Biochemist: This site on Thermoanaerobaculum Cas2, a CRISPR-associated endoribonuclease, mixes greasy strands with charged side chains and exposed backbone. How can a 69-residue minibinder cover the grease while satisfying the polar groups?

The target is: MHVLVAYDVVDDRRRVRLAQRLTELLHRVQKSVFQGEVDARTLEQIYERIHQETNLSEDSVLVLRLCGHCLASIDYLGVAKHFAGGSNEDEVI

The starting binder is: SSAFAGLSSSELVAEIAKELAETIRELKKELKENGDKEKIKKLRKRIEMLKKMLKEIFPDIAIEFFFLN

Structure prediction before any mutation:
Amino acid sequence: MHVLVAYDVVDDRRRVRLAQRLTELLHRVQKSVFQGEVDARTLEQIYERIHQETNLSEDSVLVLRLCGHCLASIDYLGVAKHFAGGSNEDEVI
Amino acid sequence: SSAFAGLSSSELVAEIAKELAETIRELKKELKENGDKEKIKKLRKRIEMLKKMLKEIFPDIAIEFFFLN
């Protein structure tokens, strides 16, 4: 399952700590954007770390999840992958 | 925004997600400070536009917001 986490955290200490704890589970692709292939257990850890390190009254965090249907949608970009290896159906609705 | 030009699909999604997180935080701030209703309306419209852009790239993408309240 492909997951992307993007955030805008107000407090510098919370922001640094969130980044540190996300780096353990995901690849940092921008200052405040992390992504990677994860299983369901790792996704639960990601959610838990977001809740632990942020103050959601001030901070903004979003999680994007690509399901098996989302991977099939890449076909209109000219790439067909009927058995895409990155599909984690455990998290797909 | 012009920041999206020349990006691959994964890079484009990352930039839109970053813009979405920033816009949501701006909306939270405006709501707390009893901000201008027109500014709130514009921010909400921008959020919807950014969500539509994500869905154009990945029609079945799951978008989850971590909001308080």

Structural biologist: Every structure and change in binding here is a prediction, with nothing measured. Each step edits the best design so far, the reference. Edited residues are the binder's, and the partners they touch are the target's.

Biochemist: With Lys18→Arg and Arg25→His, does the binder hold on as well as before?

Structural biologist: Lys18 grazes the target, while Arg25 lies against Val10 and forms a salt bridge with Asp8. The variant is predicted to hold far less well, with no reliable pose. Histidine, shorter and mostly neutral, probably cannot keep that bridge.

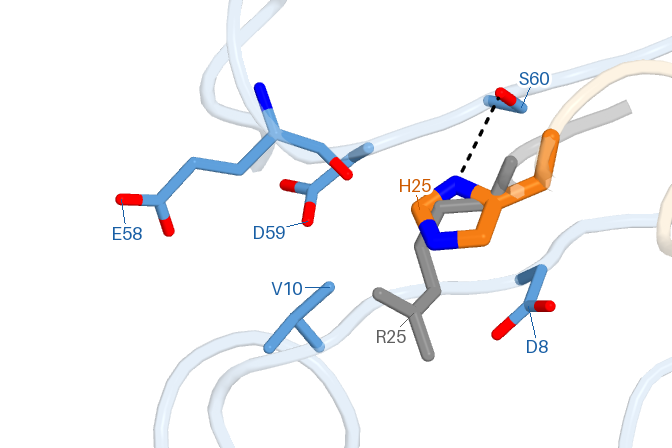
Arg25→His near target Asp8 and Val10, with the old side chain gray, the new one orange and target residues blue. In every panel, a dashed line is a polar contact in that particular model; only those that persist from model to model count as bonds in the text.

Biochemist: Is binding lower or higher after Arg25→Glu and Glu64→Asp?

Structural biologist: Arg25 pairs with Asp8. Glu64 pairs with Arg65, hydrogen-bonds to Tyr47 and joins Val63 backbone to backbone. Predicted binding is far lower, and the placement uncertain. Glu25 may repel Asp8, and Asp64 may lack reach.

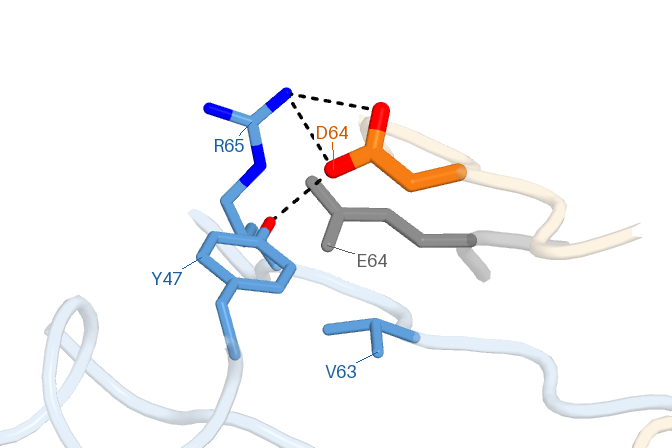
Glu64→Asp beside target Tyr47, Val63 and Arg65.

Biochemist: How does a variant with Leu20→Glu, Ile24→Asn, Arg25→Asn and Leu54→Met compare with the reference?

Structural biologist: The originals touch Leu62, Ser60, Asp8 and Leu64, respectively. It falls far short in predicted affinity, without a trustworthy pose. Burying a charge against Leu62 could be one cost.

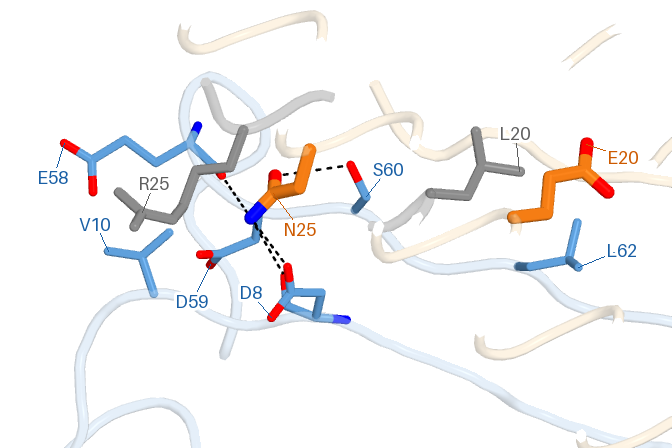
Arg25→Asn and Leu20→Glu with target Asp8, Val10 and Leu62.

Biochemist: Sort Ala14→Leu, Ala21→Lys, Leu54→Trp and Glu64→Met: stronger, weaker or unchanged?

Structural biologist: Ala14 skims Val29 and Val33, Ala21 nestles against Ala6 and Tyr7, Leu54 meets Leu64, and Glu64 bridges to Arg65. Much weaker, by prediction. No clear arrangement emerges, so crowding is only a guess.

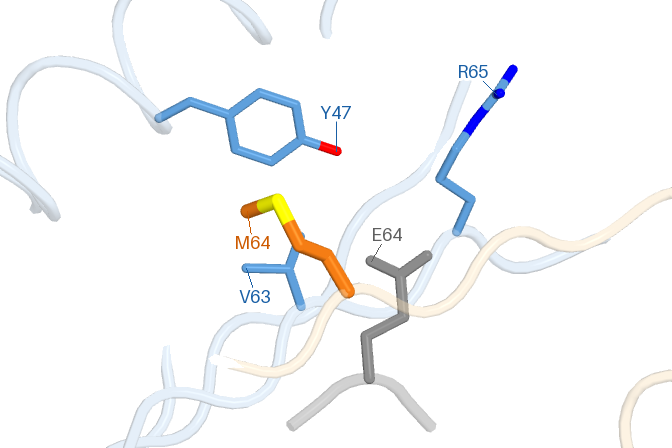
Glu64→Met near target Tyr47 and Arg65.

Biochemist: Does the hold survive Glu15→Phe and Glu56→Met?

Structural biologist: Glu15 hydrogen-bonds to Gln30, and Glu56 has no regular partner. The modelled hold is far poorer. Phe15 only brushes Gln30, the binder shifts, and its Leu68 leaves Ser57. The lost hydrogen bond may contribute.

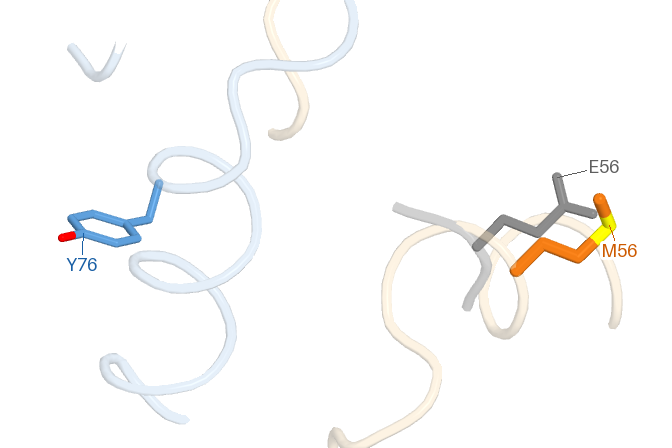
Glu56→Met with target Tyr76.

Biochemist: Lower or higher after Glu15→Asn, Pro59→His, Glu64→Pro and Leu68→Gln?

Structural biologist: Glu15 bonds to Gln30, Pro59 has no stable contact, Glu64 pairs with Val63, and Leu68 rests on Leu56 and Ser57. Far lower is the prediction, with the pose unresolved. Proline lacks an amide hydrogen and could disrupt strand pairing.

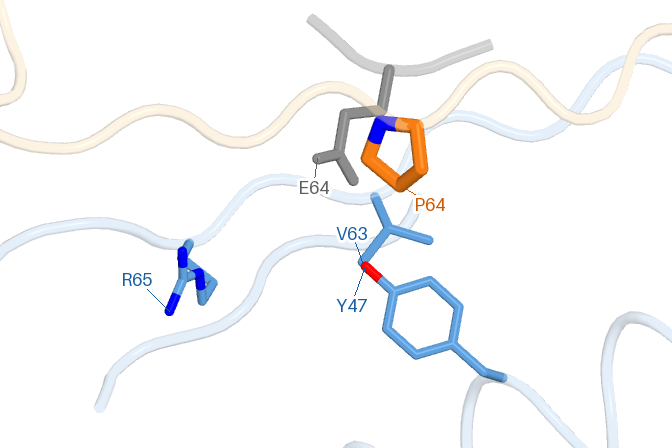
Glu64→Pro beside target Val63 and Arg65.

Biochemist: How do Leu20→Phe, Lys28→Gln, Asp60→Glu and Glu64→Lys measure up?

Structural biologist: Leu20 touches Leu62, Lys28 bonds to the backbone of Leu56 and Asp59, Asp60 grazes Cys67, and Glu64 engages Tyr47 and Arg65. Computed affinity falls short. Phe20 keeps Leu62, Gln28 bonds to Leu56 and Ser57, and Glu60 finds no partner. Lys64 loses both side-chain bonds and may repel Arg65.

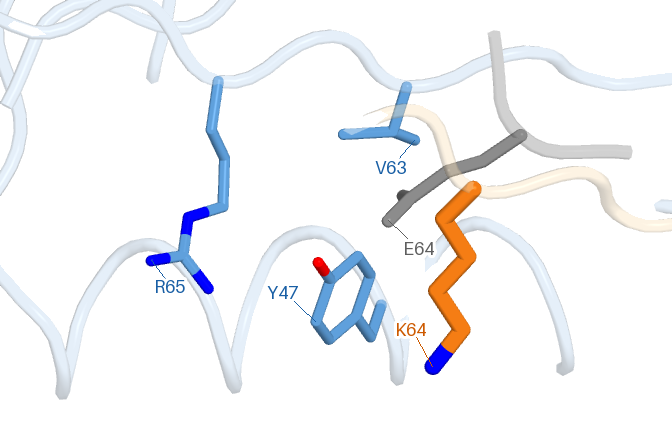
Glu64→Lys with target Tyr47 and Arg65.

Biochemist: Stronger, weaker or unchanged for Ile57→Phe with Glu64→Leu?

Structural biologist: Ile57 makes no lasting contact, while Glu64 has those same partners. Weaker, in the prediction. Leu64 keeps the backbone bond to Val63 but loses the bonds to Tyr47 and Arg65, a plausible cost. The binder shifts, its Val13 reaching Leu66 and its Leu68 letting go.

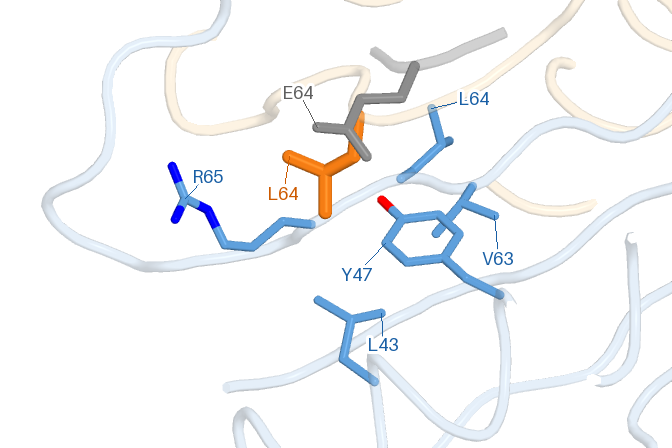
Glu64→Leu near target Tyr47, Val63 and Arg65, with the old binder laid onto the new pose.

Biochemist: Does it hold as well with Ala21→Asn, Glu22→Pro, Ala62→Gln and Phe67→Val?

Structural biologist: Ala21 sits on Ala6 and Tyr7, Glu22 on Asp8 and Ala62 on Arg65, while Phe67 skims Leu56. No, the expected hold is much weaker, with no dependable pose. Proline may distort the binder's first helix.

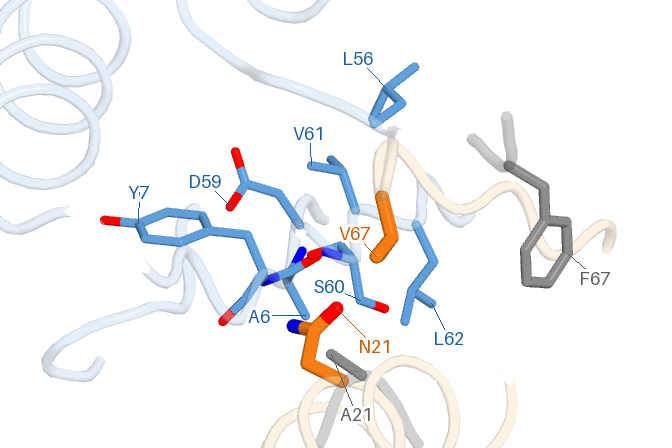
Ala21→Asn and Phe67→Val near target Ala6, Tyr7 and Leu56, with the variant laid onto the earlier pose.

Biochemist: Which way does binding go with Ala14→Leu, Glu15→Phe, Pro59→Glu and Ile61→Val?

Structural biologist: Ala14 grazes Val29, Glu15 bonds to Gln30, Pro59 lacks a partner, and Ile61 covers Leu64 and Leu66. Predicted binding drops sharply and the placement is unclear. Losing a hydrogen bond and some nonpolar cover could both matter.

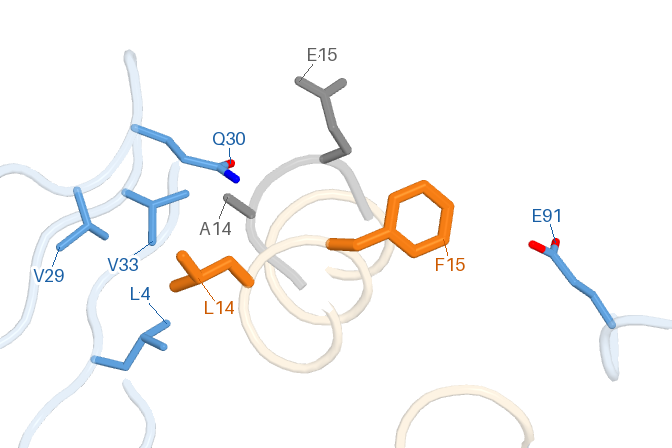
Ala14→Leu and Glu15→Phe with target Val29, Gln30 and Val33.

Biochemist: How does Arg25→Glu with Asp60→Gln compare?

Structural biologist: Arg25 bridges to Asp8, whereas Asp60 hardly reaches Cys67. Modelled affinity falls far below the reference, without a convincing pose. Repulsion between Glu25 and Asp8 is the likelier cause.

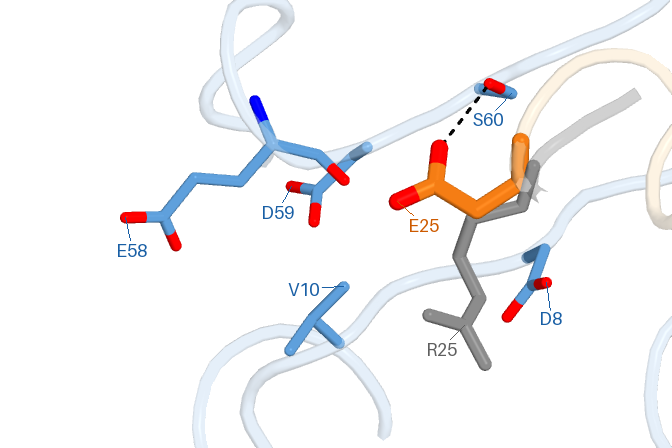
Arg25→Glu near target Asp8, Glu58 and Asp59.

Biochemist: Which bin takes Ser9→Lys with Ala14→Ile?

Structural biologist: Ser9 has no consistent contact, and Ala14 just reaches Leu4, Val29, Gln30 and Val33. A stronger predicted binder, so both edits enter the reference. Ile14 presses against the last three, though the pose shifts and binder Leu68 loses its packing. Lys9 stays free, so better filling by Ile14 is the likely gain. Leucine there fared badly, perhaps through its shape or its companion edits.

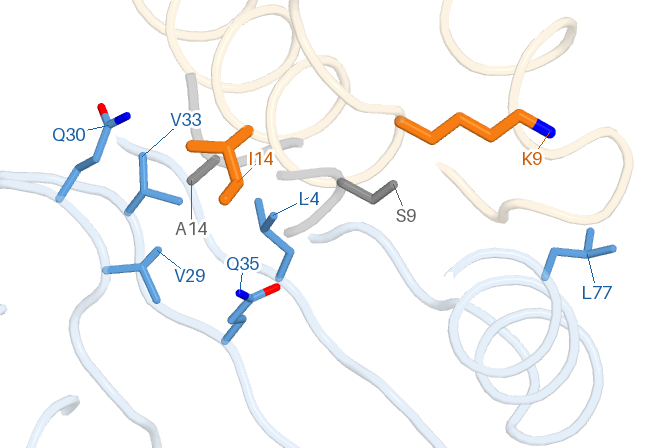
Ala14→Ile and Ser9→Lys with target Val29, Gln30 and Val33.

Biochemist: Does that reference hold as well after Ala17→Tyr, Ile24→Leu, Leu54→Glu and Glu64→Arg?

Structural biologist: Ala17 lightly touches Leu4, Ala6, Leu62 and Leu64, while the others meet Ser60, Leu64 and Arg65, respectively. No, far less well by prediction, with no settled pose. Crowding, a buried charge and repulsion are all candidates.

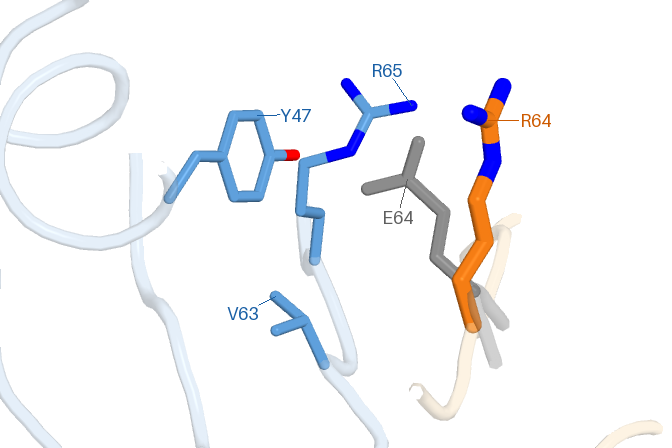
Glu64→Arg near target Tyr47 and Arg65, with the variant laid onto the earlier pose.

Biochemist: Lower or higher with Glu22→Ile, Ile24→Gln, Lys28→Met and Ala62→Glu?

Structural biologist: Glu22 now grazes Asp8, Ile24 touches Ser60, Lys28 bonds to the backbone of Leu56 and Asp59, and Ala62 to that of Arg65. Computed binding is higher, and all four carry forward. Glu62 adds a salt bridge to Arg65, Met28 trades hydrogen bonds for packing against Glu58 and Ser60, and the other two keep their partners. Binder Lys18 gains a bond to Gln30, and Leu68 regains Ser57. The new bridge may help, but no edit is isolated.

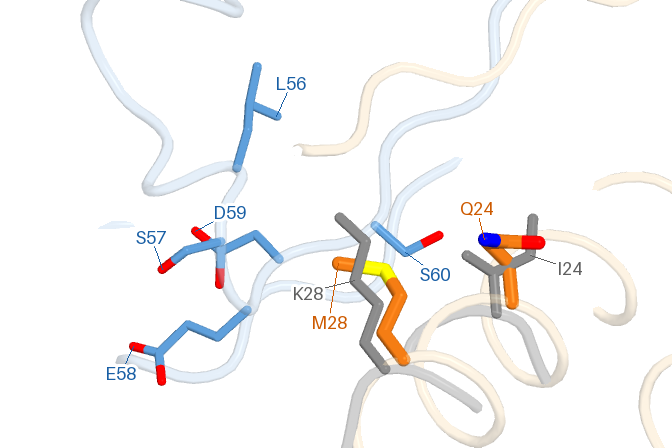
Lys28→Met and Ile24→Gln beside target Glu58 and Ser60.

Biochemist: How does Phe4→Asn with Ala21→Phe compare?

Structural biologist: Phe4 has no steady partner. Ala21 fits against Ala6 and Tyr7, its backbone bonding to Ser60. Predicted affinity falls far short. Phe21 touches more residues, but binder Leu20, Gln24 and Arg25 lose Leu62, Ser60 and Val10, respectively. The ring probably wedges its neighbours away.

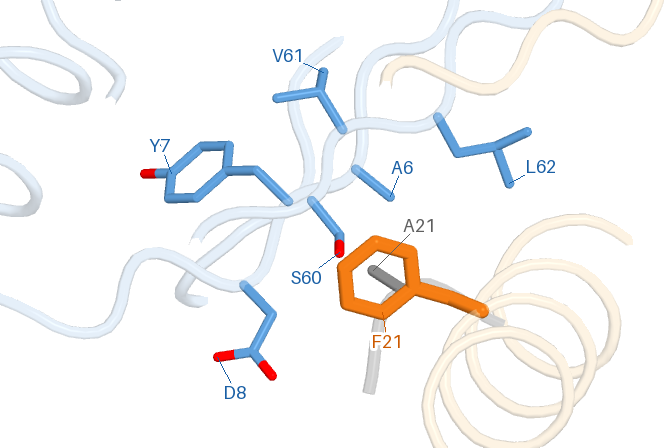
Ala21→Phe among target Ala6, Tyr7, Ser60 and Leu62.

Biochemist: Stronger, weaker or unchanged with Ala21→Pro and Leu68→Asn?

Structural biologist: Ala21 has that same seat, and Leu68 lies on Leu56 and Ser57. Essentially no predicted change, so the reference stays. Pro21 keeps alanine's contacts and adds Asp8 and Leu62, apparently being compact enough. Asn68 retains only a backbone bond to Leu56.

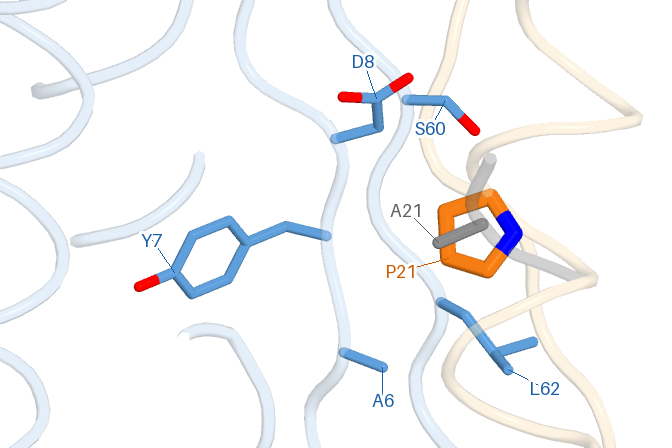
Ala21→Pro among target Ala6, Tyr7 and Ser60.

Biochemist: Is the hold as good with Ser10→Ala, Ile22→Val, Arg25→Leu and Phe67→Tyr?

Structural biologist: Arg25 bridges to Asp8, and the others brush His82, Asp8 and Leu56, respectively. No, it is predicted to hold less well. Leu25 still lies against Asp8 and Val10, and the other three remain marginal, suggesting that the missing charge matters.

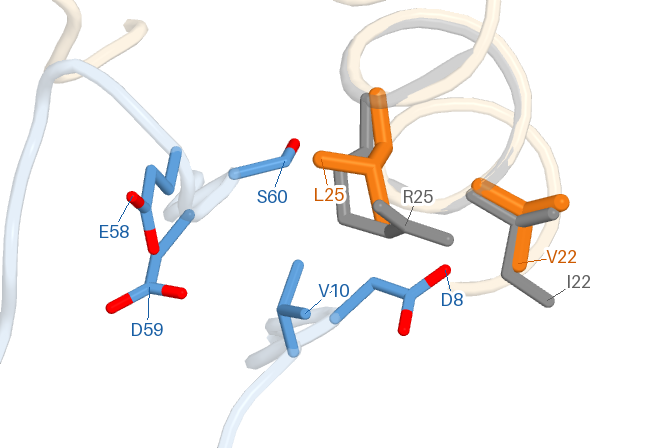
Arg25→Leu and Ile22→Val near target Asp8 and Val10.

Biochemist: Lower or higher after Ser1→Asp, Glu64→Phe, Phe66→Leu and Phe67→Asn?

Structural biologist: Ser1 is unengaged, Glu64 bonds to Tyr47 and Arg65, Phe66 fills a patch including Ile50, His51 and Val61, and Phe67 skims Leu56. Neither: modelled binding is about the same, and the reference stays. Leu66 loses only His51, Asn67 settles against Leu56, and Phe64 leans on Arg65, keeping its backbone bond. Binder Glu62 may now make the second bridge to Arg65 dispensable.

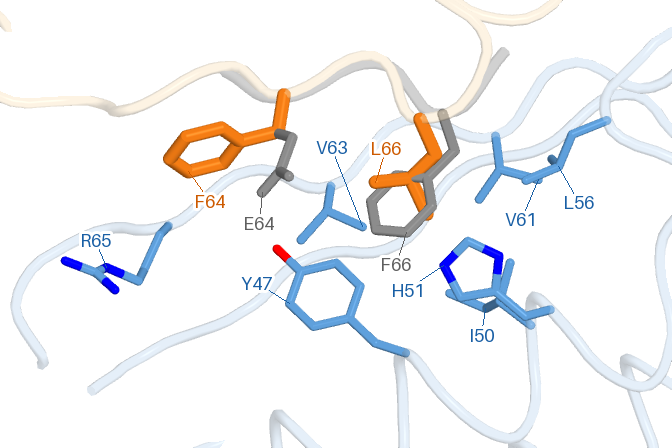
Phe66→Leu and Glu64→Phe with target Tyr47, His51 and Arg65.

Biochemist: Which design is best overall?

Structural biologist: The one carrying Ser9→Lys, Ala14→Ile, Glu22→Ile, Ile24→Gln, Lys28→Met and Ala62→Glu. Its interface is confidently modelled, and its predicted binding is far better than at the start.

Its sequence is: SSAFAGLSKSELVIEIAKELAITQRELMKELKENGDKEKIKKLRKRIEMLKKMLKEIFPDIEIEFFFLN

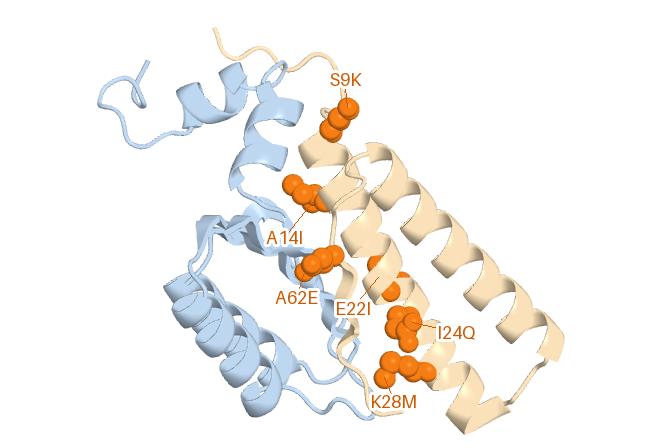
The final complex, target pale blue and binder pale orange, with side chains that differ from the start as orange spheres.

Biochemist: So what does this target want from a binder?

Structural biologist: Along the binder's first helix, the predictions favor isoleucine at 14 against Val29 and Val33, a hydrogen-bonding side chain at 15 for Gln30, a compact residue at 21, and arginine at 25 for Asp8. They favor a strand paired with target Val61, Val63 and Arg65, bearing glutamate at 62 or 64 and a hydrophobic side chain at 66, with nonpolar binder residues 20, 54 and 61 covering the target's leucines. Although the edits come in groups, the predictions argue against bulk at 21, acids at 20, 25 or 54, and proline or positive charge at 64.